Student: What is the target, and where does the binder sit?

Tutor: It is a probable molybdenum cofactor guanylyltransferase from Desulfitobacterium. A 74-residue minibinder sits against one of its helices and the neighboring loops. All structures and binding effects here are computed, not measured, and may be mistaken.

Student: The target sequence is: MGAIVSQTLLPMTGIILAGGKSSRMGCNKAFIEWDGVPLIERSLAIFHRVFSEVVISSNHPELYANYDVQVIKDNYPNQGPLGGLEACLRVAHYDYTFFAACDMPLLNSDVIRFMAEEIDGKDILAPEIAGGFYPLHAYYHKSCLTVFEKQLLAHRLSLRDIFRLCSVHYLTEEDFKDFPEIQRYLSSVNTPQECLALRKQQLQ

The starting binder is: MKKRLRKWSELNEGERRFVRMAASIAKKQGVLKEVLSDIETDEELDELLRKLKEAGAKSYYAAIYILLEEEVEQ

In silico complex, binder last:
Amino acid sequence: MGAIVSQTLLPMTGIILAGGKSSRMGCNKAFIEWDGVPLIERSLAIFHRVFSEVVISSNHPELYANYDVQVIKDNYPNQGPLGGLEACLRVAHYDYTFFAACDMPLLNSDVIRFMAEEIDGKDILAPEIAGGFYPLHAYYHKSCLTVFEKQLLAHRLSLRDIFRLCSVHYLTEEDFKDFPEIQRYLSSVNTPQECLALRKQQLQ
Amino acid sequence: MKKRLRKWSELNEGERRFVRMAASIAKKQGVLKEVLSDIETDEELDELLRKLKEAGAKSYYAAIYILLEEEVEQ
């Protein structure tokens, strides 16, 4: 009975980071396909399942016009992903915002919801799995805006520096014990070949 | 490892918005000429999926499928 009742939407914003330095034409990873579906569409489906507000971060809104989703351009263009984080966090209507890179074909709504349950008032909540750094699969509180702006104005683009300057709650393998495939869910791809290879592994 | 498609009655508000958005876009792009933009029932969702499949609308059909799929116990 409870298994057929859909989960409620989180009172949080989900942002898909679809902007890059060279997001034109063949360099746009958002349109790499998984089983014939552009990654951006896969991510949009997952995010609409979870978040009350869904937004795309991109400096090329024309590429996403068909999705009828708000697209936010950077206030500080050509400053890497930090520019997208700043612009989107500024306009988000909720205190916590989840940011995901557009190149993660195995985004998992249960993992995303589990992470939200672990929010404890820190500026950032992010995975730390196998020594990996996942700033673009993480929750950010609006308090991060001041740090984002300071770093952008100083032309300091490092997300590692953002994590050093903010309070961070790291979720480890122990925290993800109910998700033994967590490292796969956090996989990113850079090319159609990598995406196809990852898909083939899932089929075996 | 078995999968089933969830029914309209099992979707939350965000998922329903996504389905309606995809239907609207398919209509605007001429993939569907007659589409129920106000999908409200399991039967209307099934009809949308059938029409998208018949039209060869792989992107929107597959994206809705991703949203609707649910793993079930073996």

What do the binder mutations M21N, K33D and I66E do?

Tutor: Met21 rests on target Tyr67 and Asp68, Lys33 has no stable contact, and Ile66 meets target Arg42 while its backbone bonds to Arg49. Predicted affinity falls sharply, and no reliable binding pose emerges. Losing two hydrophobic contacts may explain it.

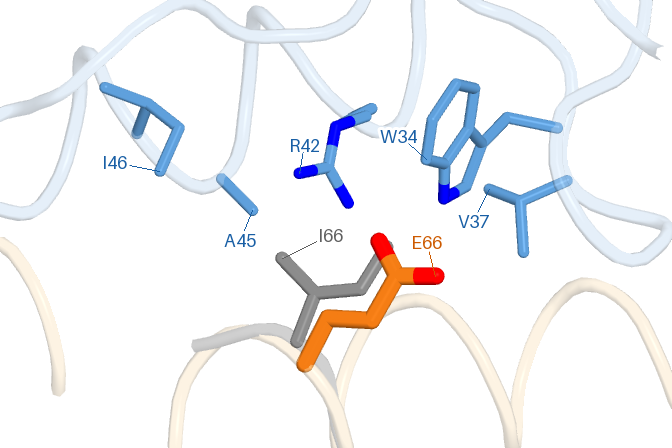
I66E overlaid on the earlier pose near target Arg42 and Ala45, with the old side chain gray, the new orange and target residues blue. Throughout, dashed lines are the polar contacts of just the one model drawn; the description keeps to bonds found in a majority of the models.

Student: What about S59L and A62W?

Tutor: Ser59 hydrogen-bonds to target Glu41, and Ala62 grazes target Val37. The pair is predicted to bind far worse, with no dependable placement. Leucine cannot keep that bond, and tryptophan may crowd the interface.

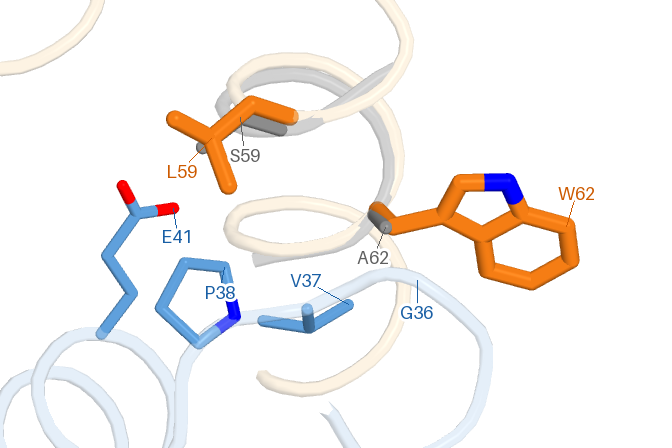
S59L and A62W on the earlier pose, beside target Val37 and Glu41.

Student: And N12E with G14Q?

Tutor: Asn12 hydrogen-bonds to the target backbone at Gln7 and Arg49 and touches Leu9; Gly14 skims target Leu9 and His48. This comes out far behind in the prediction, its pose uncertain. Glutamate cannot donate hydrogen bonds as asparagine does, which may contribute.

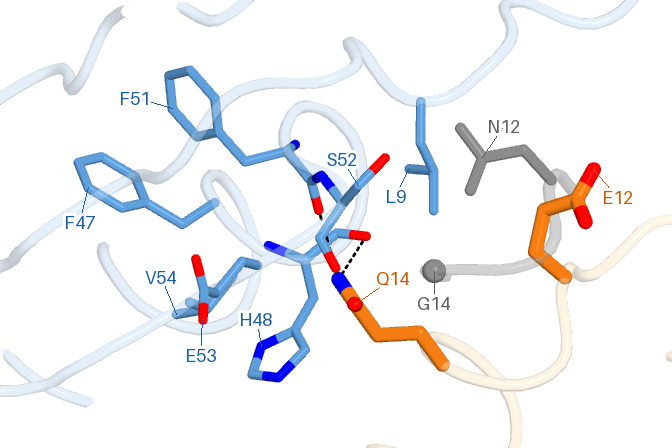
N12E and G14Q with target Leu9 and His48.

Student: Round four tries V31G, D46R and K58R. What happens?

Tutor: None of the old residues holds a steady target contact. The variant is expected to be a stronger binder and becomes the working design. The pose shifts: Arg58 lies against target Pro38 and forms a salt bridge with Glu41, while binder Tyr65 gains target Arg42 and Ala45 and some other packing is lost. Arginine's longer reach plausibly helps, though Gly31 and Arg46, still without contacts, could act indirectly.

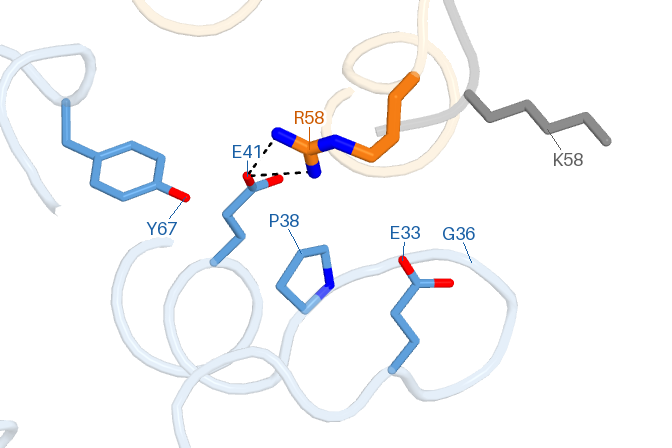
K58R with target Pro38 and Glu41.

Student: How do E10D and F18I fare on that background?

Tutor: Glu10 contacts target Ile4 and Ser6, and Phe18 covers target Leu44, Ala45 and His48. The mutations are predicted to impair binding severely, leaving no trustworthy pose. Isoleucine may cover that patch less well than a broad ring, but its effect is not isolated.

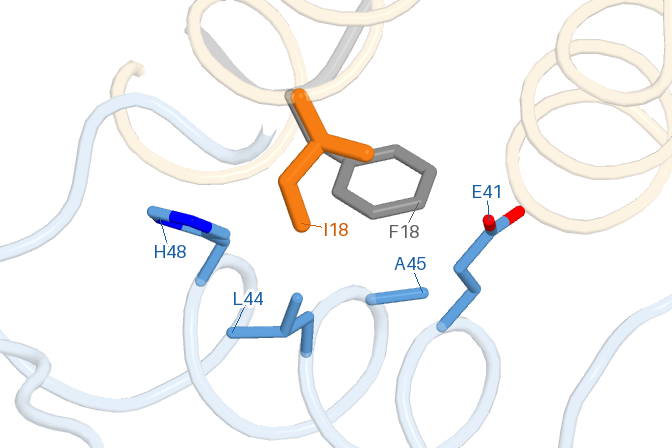
F18I on the earlier pose, facing target Leu44, Ala45 and His48.

Student: What of L11N, N12E, R17N and Y61A?

Tutor: Asn12 makes its bonds to the target backbone, Arg17 leans on target His48, and Leu11 and Tyr61 only brush the target. Predicted affinity falls steeply, with no clear placement. Replacing Asn12 is again a suspect, among four changes.

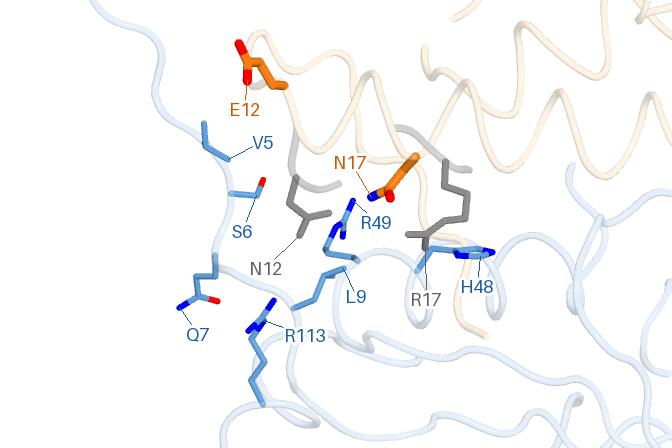
N12E and R17N on the earlier pose, near target Gln7, His48 and Arg49.

Student: And A22M with Y65F?

Tutor: Ala22 lacks a stable contact, while Tyr65 sits on target Arg42 and Ala45. This is predicted to improve binding, so both mutations are kept. Phe65 also reaches target Ile46 and Met22 grazes target Glu41, although binder Glu70 loses its links to target Arg49 and Ser109. A ring without the hydroxyl may suit this largely nonpolar patch.

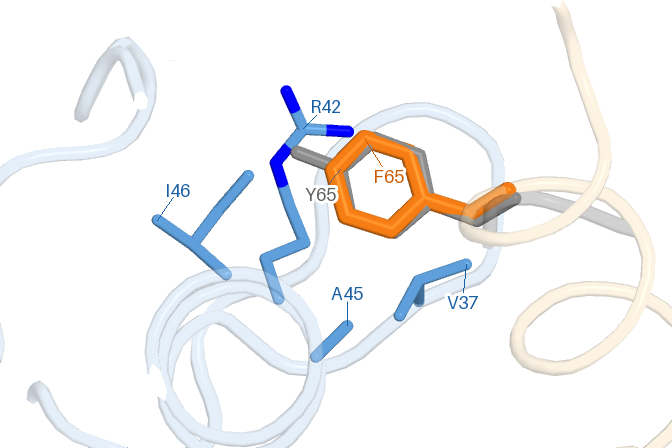
Y65F with target Arg42, Ala45 and Ile46.

Student: What comes of E15W and R17P?

Tutor: Glu15 forms a salt bridge with target Arg49 and a hydrogen bond with Ser6; Arg17 touches target His48. The variant is expected to be a much weaker binder and cannot be placed reliably. The charge pairing is removed, and proline probably disturbs the binder's first helix.

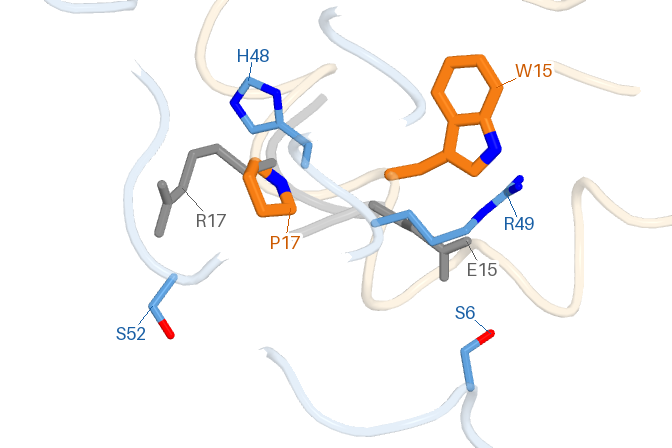
E15W and R17P on the earlier pose, by target His48 and Arg49.

Student: Round nine brings Q29I, G30E, L36D and I66L. How does it compare?

Tutor: Gln29 just reaches target Asn66, Ile66 contacts target Ala45 and Arg49, and the other two have no steady partner. It comes out ahead in the prediction, and all four join the working design. Ile29 now settles against target Asn66, Leu66 keeps the same contacts, and Glu30 and Asp36 make none. Binder Met22 closes on target Glu41, while binder Ile25 leaves target Asn66. Snugger packing may help, but no single mutation can be credited.

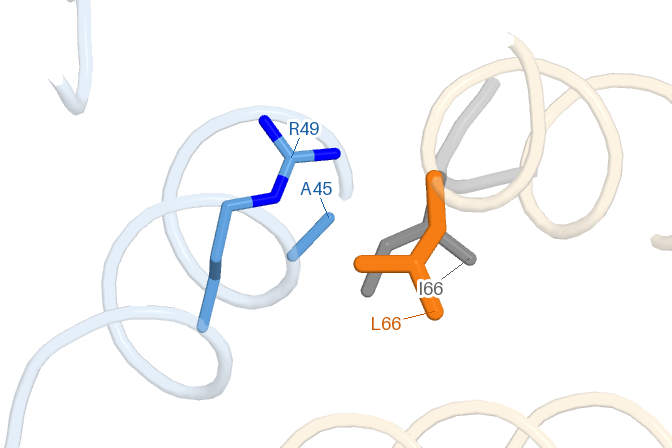
I66L with target Ala45 and Arg49.

Student: What about M21N, I25T, R58S and A62T?

Tutor: Met21 and Ile25 share target Tyr67, Arg58 pairs with target Glu41, and Ala62 meets target Val37. The set is predicted to bind much worse, with its pose unresolved. Polar replacements probably weaken the packing, and serine cannot make the salt bridge.

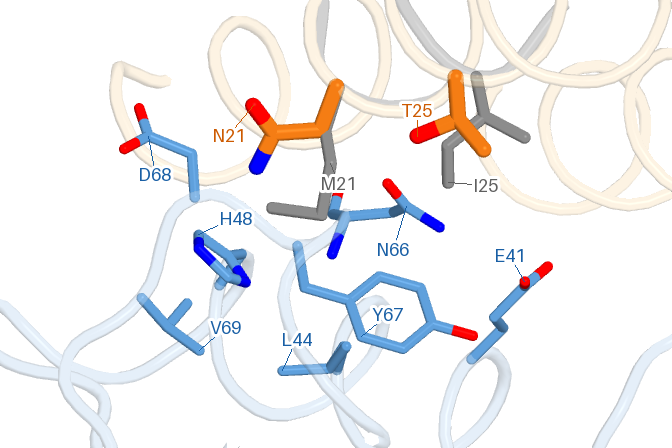
M21N and I25T on the earlier pose, near target Tyr67 and Asp68.

Student: And F18Y, I29Q and A63I?

Tutor: Phe18 lies across target Leu44, Ala45 and His48, Ile29 touches target Asn66, and Ala63 has no regular contact. Predicted affinity is about unchanged, so the working design stays. Tyr18 retains the packing and hydrogen-bonds to the backbone of target Glu41, Gln29 bonds to target Asn66, and Ile63 finds no partner. The new bonds may only repay the cost of shedding water.

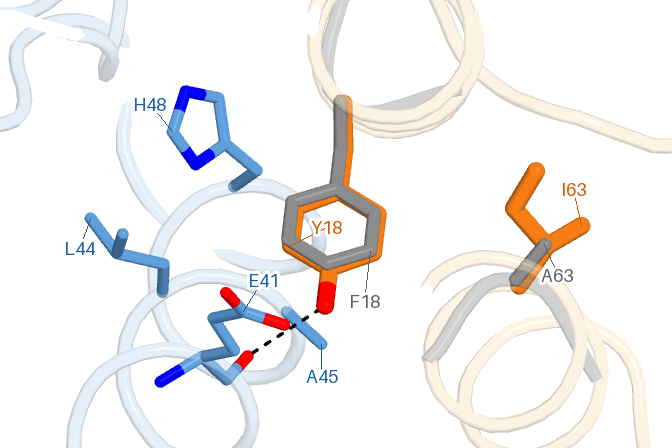
F18Y and A63I with target Glu41, Leu44 and His48.

Student: How about N12M, E15D and M21L?

Tutor: Asn12 holds the target backbone, Glu15 pairs with target Arg49, and Met21 rests on target Tyr67 and Asp68. This lands far behind in the prediction, without a credible pose. Methionine lacks the amide, and even the two conservative swaps shorten side chains whose reach may matter.

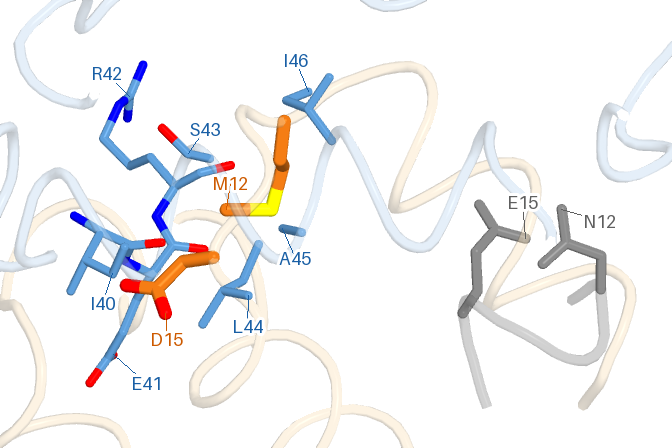
N12M and E15D on the earlier pose, with target Ile40 through Ile46.

Student: What do N12R and F18Q give?

Tutor: Asn12 bonds to target Gln7 and Arg49, and Phe18 covers the patch around target Ala45. Predicted affinity falls a long way, and placement is uncertain. Losing the short amide, the ring or both could be responsible.

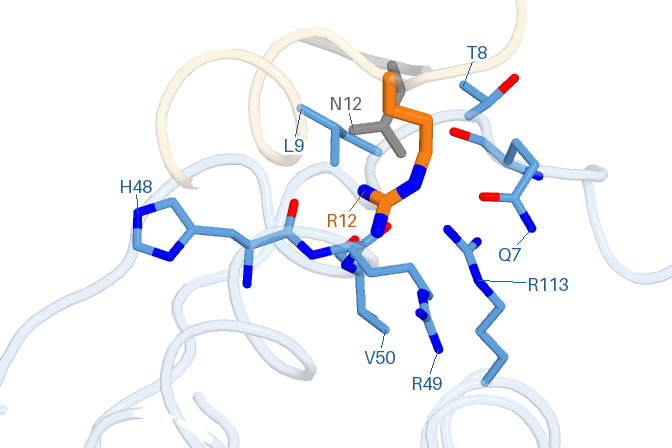
N12R on the earlier pose, near target Gln7, Leu9 and Arg49.

Student: And N12Q with M21N?

Tutor: Asn12 bridges those same backbone sites, and Met21 touches target Tyr67 and Asp68. The pair is predicted to impair binding greatly. Gln12 keeps target Gln7 and Leu9 but loses the bond to Arg49. Asn21 touches target Tyr67 and bonds to its backbone, but loses Asp68. Amide length may matter at one position, and nonpolar coverage at the other.

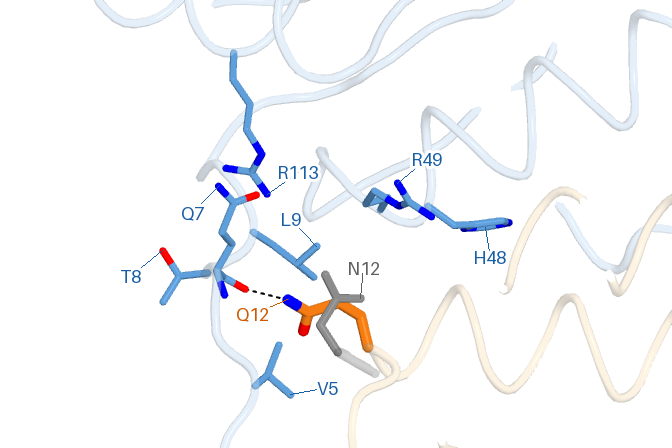
N12Q with target Gln7, Leu9 and Arg49.

Student: What happens with E15L, F18R and R58K?

Tutor: Glu15 and Arg58 form salt bridges with target Arg49 and Glu41 respectively, and Phe18 lies on the target helix. The variant is predicted to bind far worse, with no settled pose. Leucine cannot pair with a charge, and arginine probably suits the ring's patch poorly.

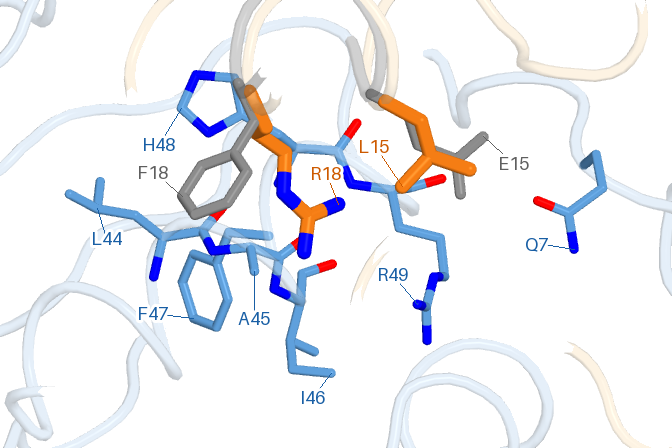
F18R and E15L on the earlier pose, by target Ala45, His48 and Arg49.

Student: And F65G with L66S?

Tutor: Phe65 spans target Arg42, Ala45 and Ile46; Leu66 touches target Ala45, and its backbone bonds to Arg49. This is expected to be a much weaker binder. Gly65 has no lasting contact, and Ser66 only skims target Arg42 and Arg49. Lost hydrophobic bulk and a floppier helix likely outweigh contacts gained elsewhere.

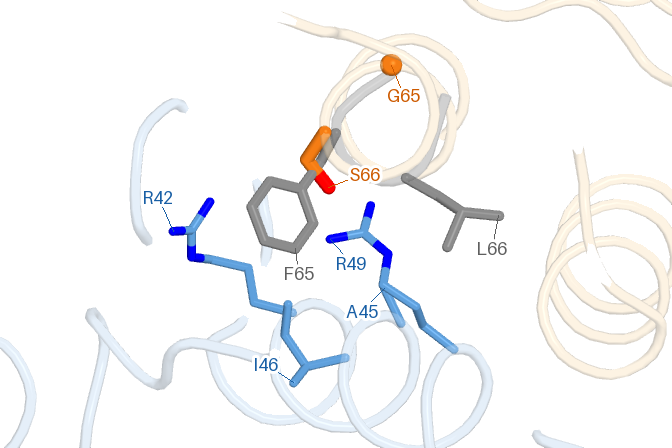
F65G and L66S with target Arg42, Ala45, Ile46 and Arg49.

Student: Which design is best overall?

Tutor: The working design from round nine, which is predicted to bind far better than the start. It carries A22M, Q29I, G30E, V31G, L36D, D46R, K58R, Y65F and I66L.

Its sequence is: MKKRLRKWSELNEGERRFVRMMASIAKKIEGLKEVDSDIETDEELRELLRKLKEAGARSYYAAIFLLLEEEVEQ

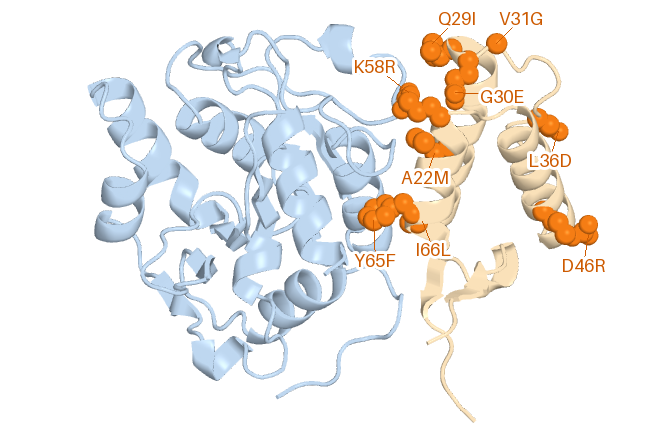
The whole final complex, with the target pale blue, the binder pale orange and side chains that differ from the start as orange spheres.

Student: So what does this target want from a binder?

Tutor: The predictions favor hydrophobic cover around target Ala45: a ring at binder position 18, either phenylalanine or tyrosine, together with Phe65 and Leu66. They also favor nonpolar Met21 and Ile25 against target Tyr67. Around that core, binder Asn12 bonds to the target backbone, Glu15 pairs with target Arg49, and Arg58 with target Glu41.

They disfavor replacing Asn12, even with glutamine, making the packing residues small or polar, removing the salt bridges, and putting proline or glycine at helical contact positions. Because the mutations always come in groups, each preference for a single position remains an inference.